User: The target is the leucine rich repeat variant from Bifidobacterium myosotis: MDDWYARLTALEGGDVGPTDAAFDRSGVVRARAASMPGLPRAVVARLADDPDVNVRCRVARRPDLSEAILDDLAWDESPAVRRVVAARTDLPARAVERLRCDVDADVLDAIGEPFRAAAIRALDVPVDPRAGERRWPF

The starting design is a 63-residue minibinder: MTEHDREKFDDNIDLLRIVKRIQGPEAAARLAERIRAHVRRLPEITPEEQEEALRRIDEVLAQ

Co-folded model of the target and the binder:
Amino acid sequence: MDDWYARLTALEGGDVGPTDAAFDRSGVVRARAASMPGLPRAVVARLADDPDVNVRCRVARRPDLSEAILDDLAWDESPAVRRVVAARTDLPARAVERLRCDVDADVLDAIGEPFRAAAIRALDVPVDPRAGERRWPF
Amino acid sequence: MTEHDREKFDDNIDLLRIVKRIQGPEAAARLAERIRAHVRRLPEITPEEQEEALRRIDEVLAQ
């Protein structure tokens, strides 16, 4: 049985440091570590590439991210991560350019592309059963 | 090698040192192979930069 709750409790109580917890087998423990101060930049970079989307979201909220990490997170496969990145005010130009061309409407809202966001949402209009079998492409 | 690639590589070298300390030499060797594979795929890396990058990985593992 994986006892991640005990390890999370140890982390929050200070018995385990966030650097060690960042290598935990549980994404719950790694996500908590990702939100804590005192992580080496190299460990933050590893957590930015974590398989667990919740870990990457926690990394995306950190105030101490390098431009390289921000740029990588702007290309994250998950729109949840990209939404967090798009809301930041410290993005490098490359990340801004990427996010302004996103396909996710909430990302587009966050990066200041409300007309593109509205256009994306308009294509999700419910299909009229009598309108035939096709929808016009975007 | 782009600035982005260099920063990412330097982070991976630091991570390799940390992994070796926390998880041991076998875990470090596995991570090193992943880093080497990435370095070999970099589109804007010169042969001289690649050789140096691979040497730096070997140095960490040897320590």

What does the site look like?

Reply: The target's helices offer nonpolar surface, including Phe23, Ala42, Val43 and Ala68, among charged residues such as Arg41, Arg46, Asp49 and Asp72. A target loop adds the rings of Trp136, Pro137 and Phe138. All structures and binding effects here are computed predictions, not experimental findings.

User: The first step is I22D, in binder helix 1. The starting design has no reliable placement, so Ile22's contacts are unknown. What is the predicted consequence for target engagement?

Reply: Probably no change. The binder still cannot be placed reliably with Asp22, leaving no contacts to interpret. The starting design remains the current lead.

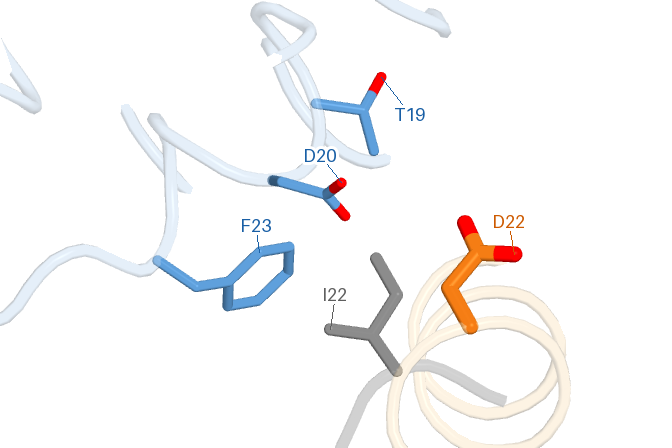
I22D is shown with target Thr19, Asp20 and Phe23, with the old side chain gray, the new one orange and target residues blue. These views use one predicted model apiece and draw its polar contacts as dashes; the text follows the consensus of the predictions, so the two can differ.

User: L31H changes binder Leu31 in helix 2, whose contacts are also unknown. Is this variant predicted to be the better binder?

Reply: Yes, predicted better, and it becomes the current lead. The binder now takes a definite position, although His31 makes no consistent target contact. A more polar side chain may suit this spot, but the contacts do not explain the gain.

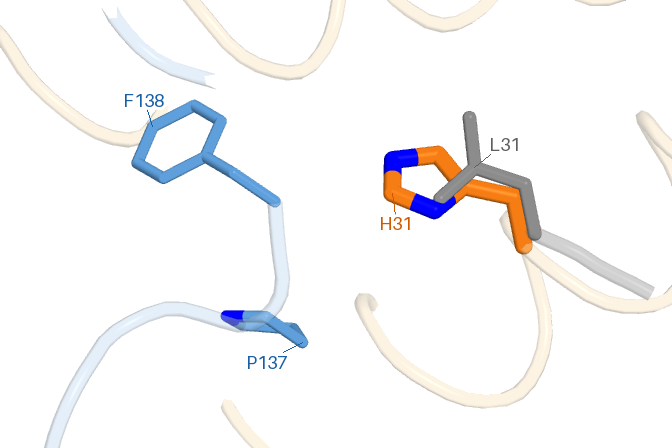
L31H is shown with target Pro137 and Phe138.

User: Binder Phe9, in helix 1, has no regular partner on the target. Does F9W undermine the current lead?

Reply: Yes, it is predicted to, and the swap is dropped. With Trp9 the binder's placement becomes uncertain, perhaps because the larger ring is hard to accommodate.

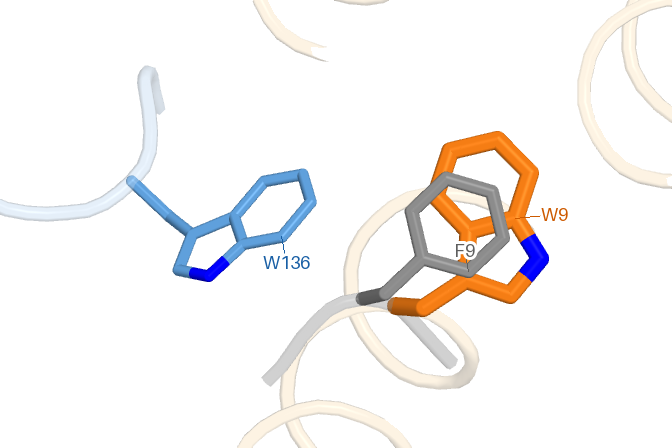
F9W is shown with target Trp136.

User: Suppose L42Y replaces binder Leu42, a loop residue without lasting target contact. Would the binder become poorer?

Reply: Yes, a poorer one in the prediction, so Leu42 stays. Tyr42 finds no lasting contact either, and binder Glu7 loses its salt bridge to target Arg41. The bulkier ring may shift how the binder sits.

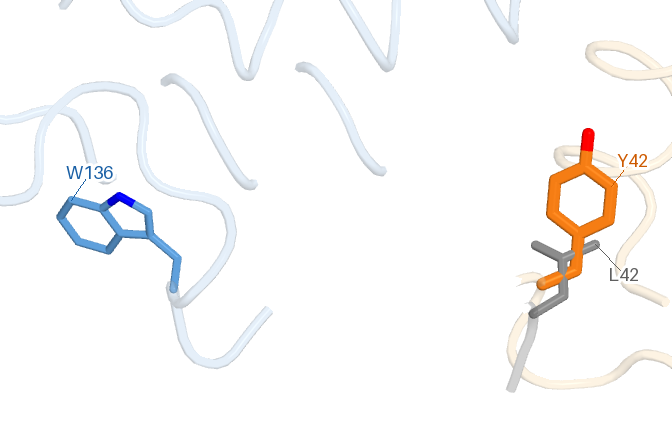
L42Y is shown with target Trp136.

User: Binder Arg34, in helix 2, makes no consistent target contact. Predict the consequence of R34Q.

Reply: Probably weaker engagement, so Arg34 is kept. Gln34 removes a positive charge and also lacks a steady partner, so the contacts leave this loss unexplained.

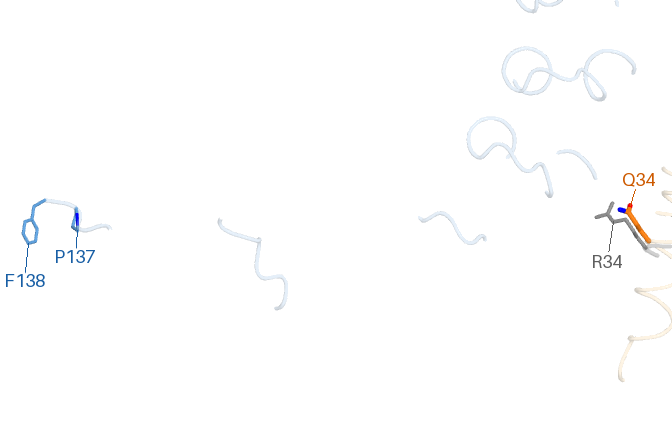
R34Q is shown with target Pro137 and Phe138.

User: In helix 1, binder Glu7 forms a salt bridge with target Arg41 and a hydrogen bond with target Ser66. Is E7R predicted to bind better?

Reply: No, predicted worse, and Glu7 stays. The variant has no dependable placement. Reversing the charge probably sets binder Arg7 against target Arg41, where the two would repel.

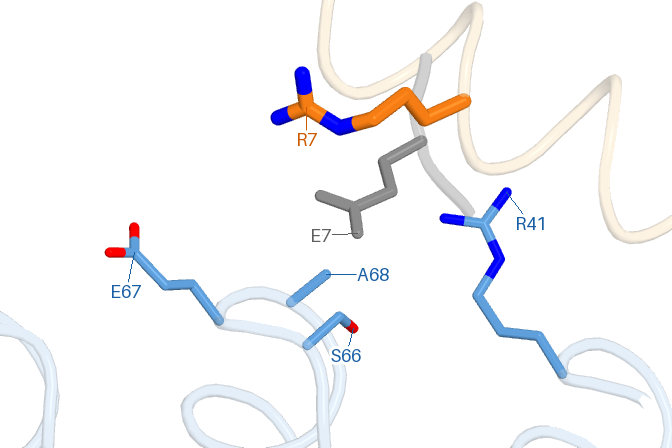
E7R is shown with target Arg41, Ser66, Glu67 and Ala68.

User: Binder Gln23, in helix 1, rests against target Phe23. Does Q23M undermine what the current lead does well?

Reply: Yes, predicted binding weakens, and the swap is discarded. Binder Met23 still lies against the same ring, so no lost contact accounts for it. Glutamine's polar amide may suit this position better than a nonpolar chain.

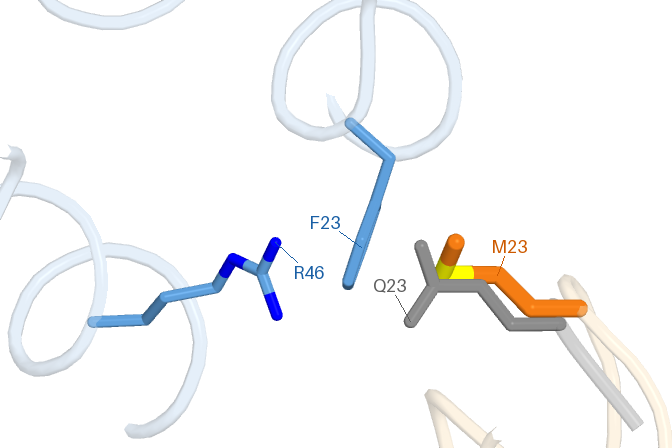
Q23M is shown with target Phe23 and Arg46.

User: Suppose H31F replaces binder His31, which has no stable target contact. Would this be a poorer binder?

Reply: Yes, it is expected to be poorer, so His31 remains. With Phe31 the placement turns uncertain again. Histidine outperforms both leucine and phenylalanine, suggesting that its polarity matters more than simply having a ring.

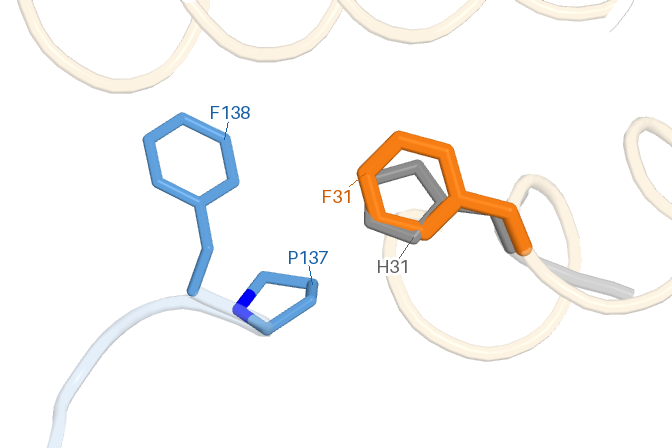
H31F is shown with target Pro137 and Phe138.

User: This step is D5E+E7D+D11R+L15Q, all in helix 1. Binder Asp5 has no regular partner, while Glu7 bonds with target Arg41 and Ser66. Binder Asp11 lies against target Arg41 in a salt bridge, and binder Leu15 touches target Ala42 and Arg46. What is the predicted consequence?

Reply: Probably far weaker engagement, and none of these swaps is kept. The binder can no longer be placed reliably. Its Arg11 may repel target Arg41, and its Gln15 may spoil nonpolar packing, but the blame cannot be assigned to any single swap.

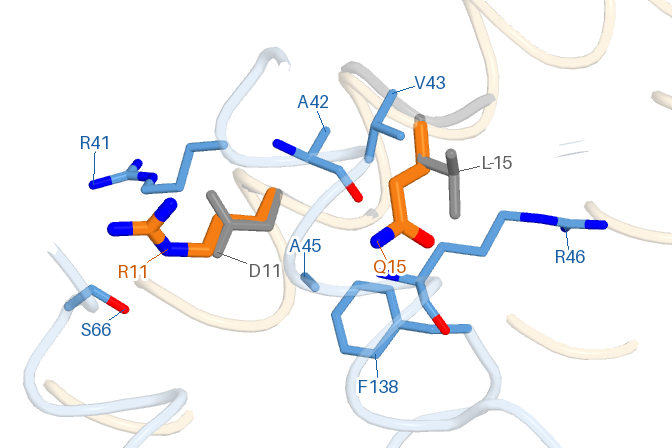
L15Q and D11R are laid onto the earlier design's pose, with target residues including Arg41, Ala42, Val43, Ala45 and Arg46.

User: F9L returns to binder Phe9, still without a consistent target contact. Is this variant predicted to be the better binder?

Reply: Yes, predicted better, and F9L joins L31H in the current lead. Leu9 settles against target Trp136. Binder Asp11 now reaches target Ala45 and binder Leu15 reaches target Val43, although binder Glu7 loses its bridge to target Arg41. Since tryptophan fares worse here, a smaller nonpolar side chain probably lets the helix fit more closely.

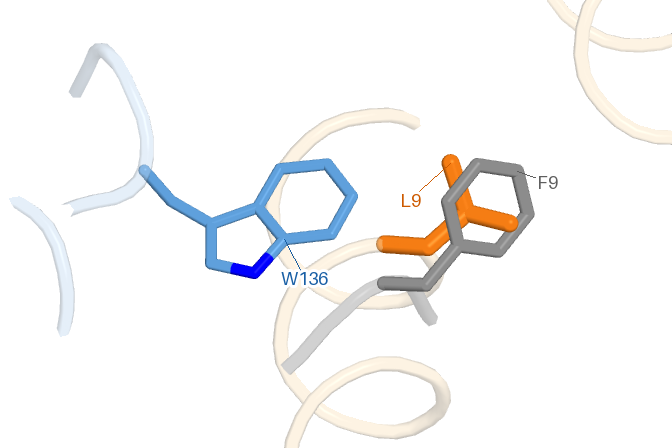
F9L is shown with target Trp136.

User: Binder Lys8, in helix 1, forms a salt bridge with target Asp72 and touches target Trp136 and Phe138. Does K8R undermine that interface?

Reply: No, it builds on it, with a large predicted gain, and is carried forward. Arg8 bridges to both Asp49 and Asp72 of the target and lies along its Ala68 and Ile69. Arginine's broad charged tip can probably span these acids as lysine's cannot.

Nearby, binder His4 gains a hydrogen bond to the backbone of target Ala68, and binder Asp11 shifts its packing from target Ala42 to Arg41. Binder Glu7 gives up packing against target Arg41 and its bond to target Ser66.

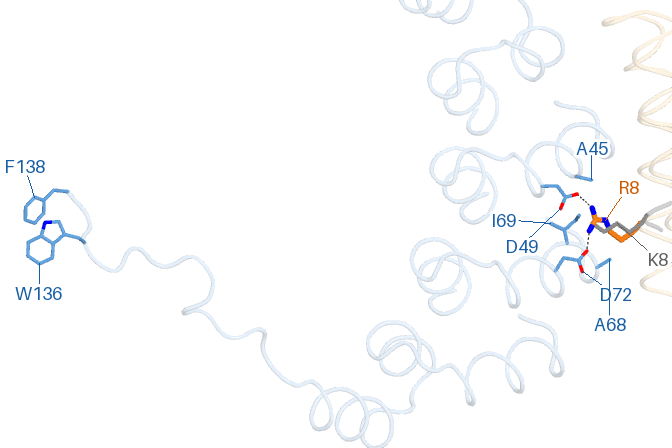
K8R is shown with target residues including Asp49, Ala68, Ile69, Asp72, Trp136 and Phe138.

User: Binder Asp11 touches target Arg41 and Ala45 and forms a salt bridge with that arginine. Would D11A make a poorer binder?

Reply: Yes, predicted poorer, so Asp11 stays. Ala11 only grazes target Ala42 and Ala45. Binder Glu7 regains its hydrogen bond to target Ser66, but that apparently cannot replace the lost charge pairing and packing.

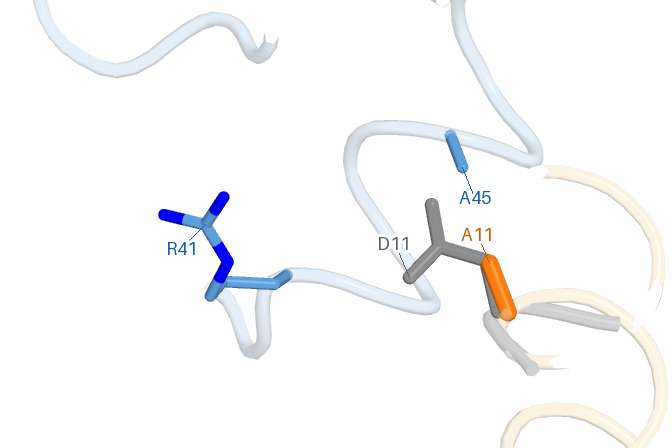
D11A is shown with target Arg41 and Ala45.

User: Binder His4, in helix 1, sits against target Ala68, hydrogen bonding to its backbone and to target Asp72. Predict the consequence of H4V.

Reply: Probably far weaker engagement, so His4 is retained. Val4 holds no lasting contact, and its side chain cannot form hydrogen bonds. Binder Arg8 also loses target Asp49 and Ile69, and binder Glu7 loses target Ala68. New contacts from binder Glu7 to target Arg41 and binder Arg21 to target Asp20 do not compensate. His4 likely anchors this end of the helix for its neighbors.

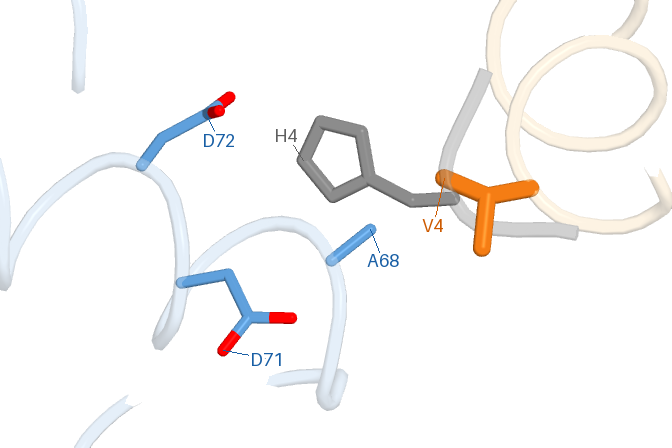
H4V is shown with target Ala68, Asp71 and Asp72.

User: Binder Ala29, in helix 2, has no regular target partner. Is A29R predicted to bind better?

Reply: No, predicted comparable, and it is not adopted. Arg29 finds no partner either. Binder His4 and Asn12 gain contact with target Arg135 and Phe138 respectively, while binder Arg8 trades its bridge to target Asp49 for a hydrogen bond to the backbone of target Trp136. These shifts may cancel out.

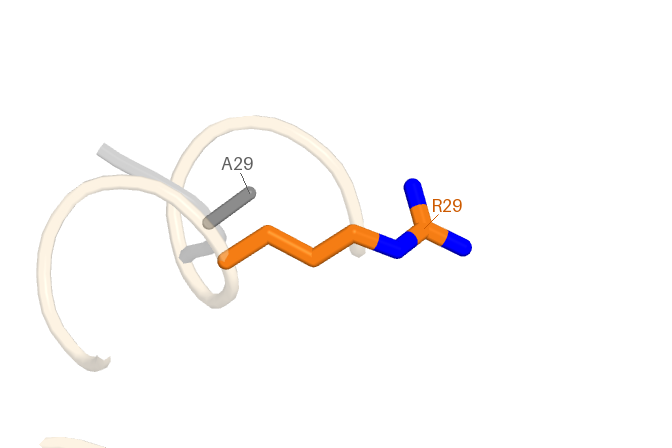
A29R is shown with no target residue close enough to be drawn.

User: In the current lead, binder Glu7 again has a salt bridge to target Arg41, and it touches target Ala68. Does E7V undermine the design?

Reply: No, it is predicted to keep pace, and the current lead is unchanged. Val7 keeps the Ala68 contact without the salt bridge. Together with E7R, this suggests that a negative charge is optional here while a positive one is unwelcome.

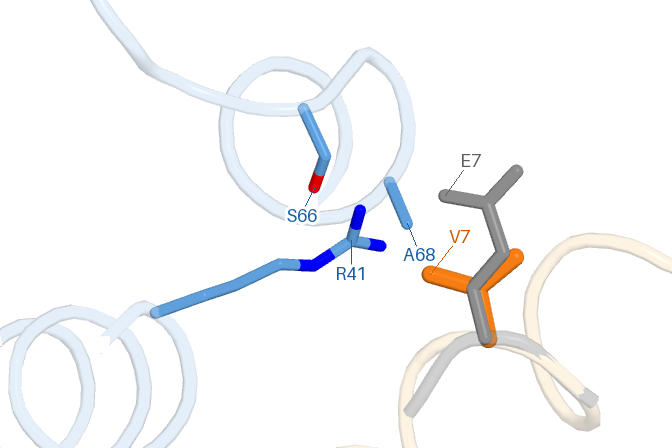
E7V is shown with target Arg41, Ser66 and Ala68.

User: Suppose R21I replaces binder Arg21, in helix 1, which lacks a persistent target contact. Would the binder become poorer?

Reply: No, it is predicted to be about as good as before, and Arg21 stays. Ile21 does not engage the target consistently either, which probably explains the tolerance.

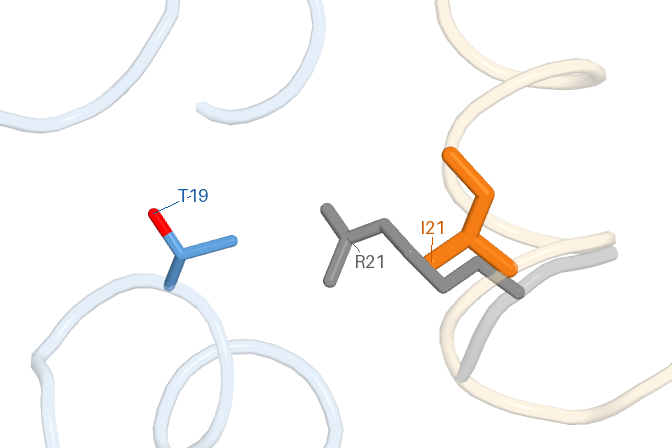
R21I is shown with target Thr19.

User: Binder Gln23 still leans on target Phe23. What does Q23A do to predicted engagement?

Reply: It probably weakens it, so Gln23 is kept. Binder Ala23 loses that contact, and binder Ile22 comes away from target Thr19. With methionine also faring worse, the position seems to favor both glutamine's reach and its polar tip.

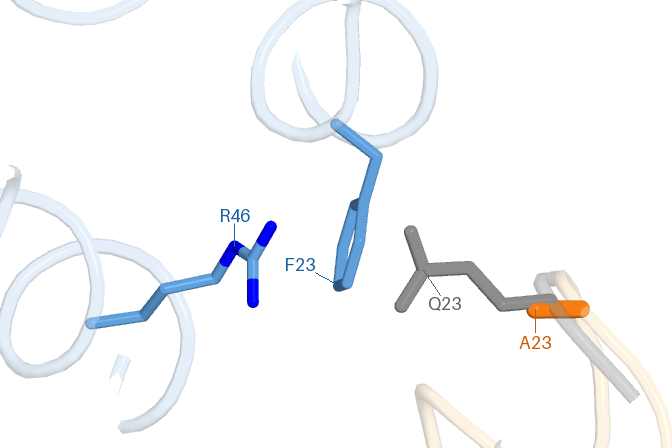
Q23A is shown with target Phe23 and Arg46.

User: Consider E7V+L15I+I35V+V60I. Binder Glu7 contacts target Arg41 and Ala68, and binder Leu15 touches target Ala42 and Arg46. Binder Ile35 in helix 2 and Val60 in helix 3 have no regular target partners. Is this variant predicted to be the better binder?

Reply: Yes, predicted better, and all four swaps are kept. Val7 retains target Ala68, while Ile15 meets target Phe23 and Val43 as well as Ala42 and Arg46. Val35 just brushes target Pro137, and Ile60 has no consistent contact. Binder Asp11, Ile22 and His31 gain contact with target Ala42, Asp20 and Pro137 respectively. Ile15 may fill its largely nonpolar patch more fully, but no variant isolates it, and E7V alone makes no clear difference.

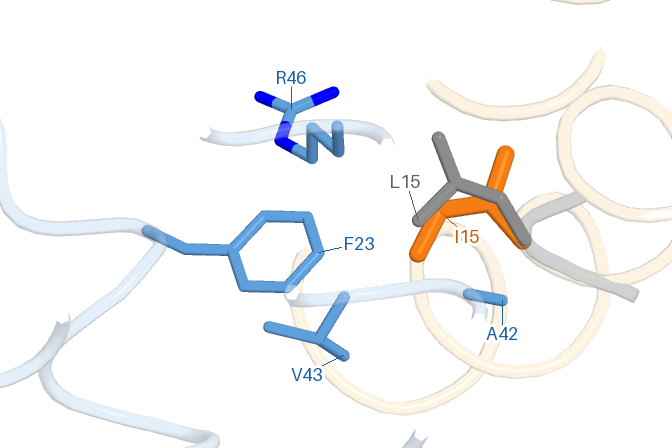
L15I is shown with target Phe23, Ala42, Val43 and Arg46.

User: Which design is best overall?

Reply: The one carrying E7V+R8 in place of Lys8, along with the other retained swaps, in full E7V+K8R+F9L+L15I+L31H+I35V+V60I. It is predicted to bind far better than the start, with a confidently modelled interface. Its sequence is: MTEHDRVRLDDNIDILRIVKRIQGPEAAARHAERVRAHVRRLPEITPEEQEEALRRIDEILAQ

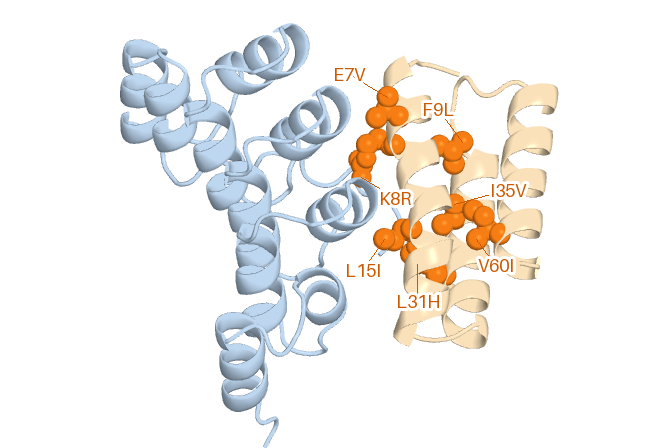
The final complex shows the target in pale blue and the binder in pale orange, with side chains that differ from the start as orange spheres.

User: What does this target want from a binder?

Reply: The predictions favor an interface carried mainly by binder helix 1, beginning with polar anchors. These are histidine at 4 for target Ala68 and Asp72, arginine at 8 for target Asp49 and Asp72, and aspartate at 11 for target Arg41.

Farther along, they favor branched nonpolar side chains. Binder Ile15, Ile18, Val19 and Ile22 gather around target Phe23, with binder Gln23 at the edge. The target's loop meets another group: binder Leu9, Asn12, His38 and Leu42 touch its Trp136, while binder His31 and Arg34 meet its Pro137 and Phe138.

Binder positions 21 and 29 tolerate the swaps tried, and position 7 accepts valine. The predictions argue against arginine at 7, aromatic bulk at 9 or 42, leucine or phenylalanine at 31, glutamine at 34, methionine or alanine at 23, and removing the polar anchors at 4 and 11.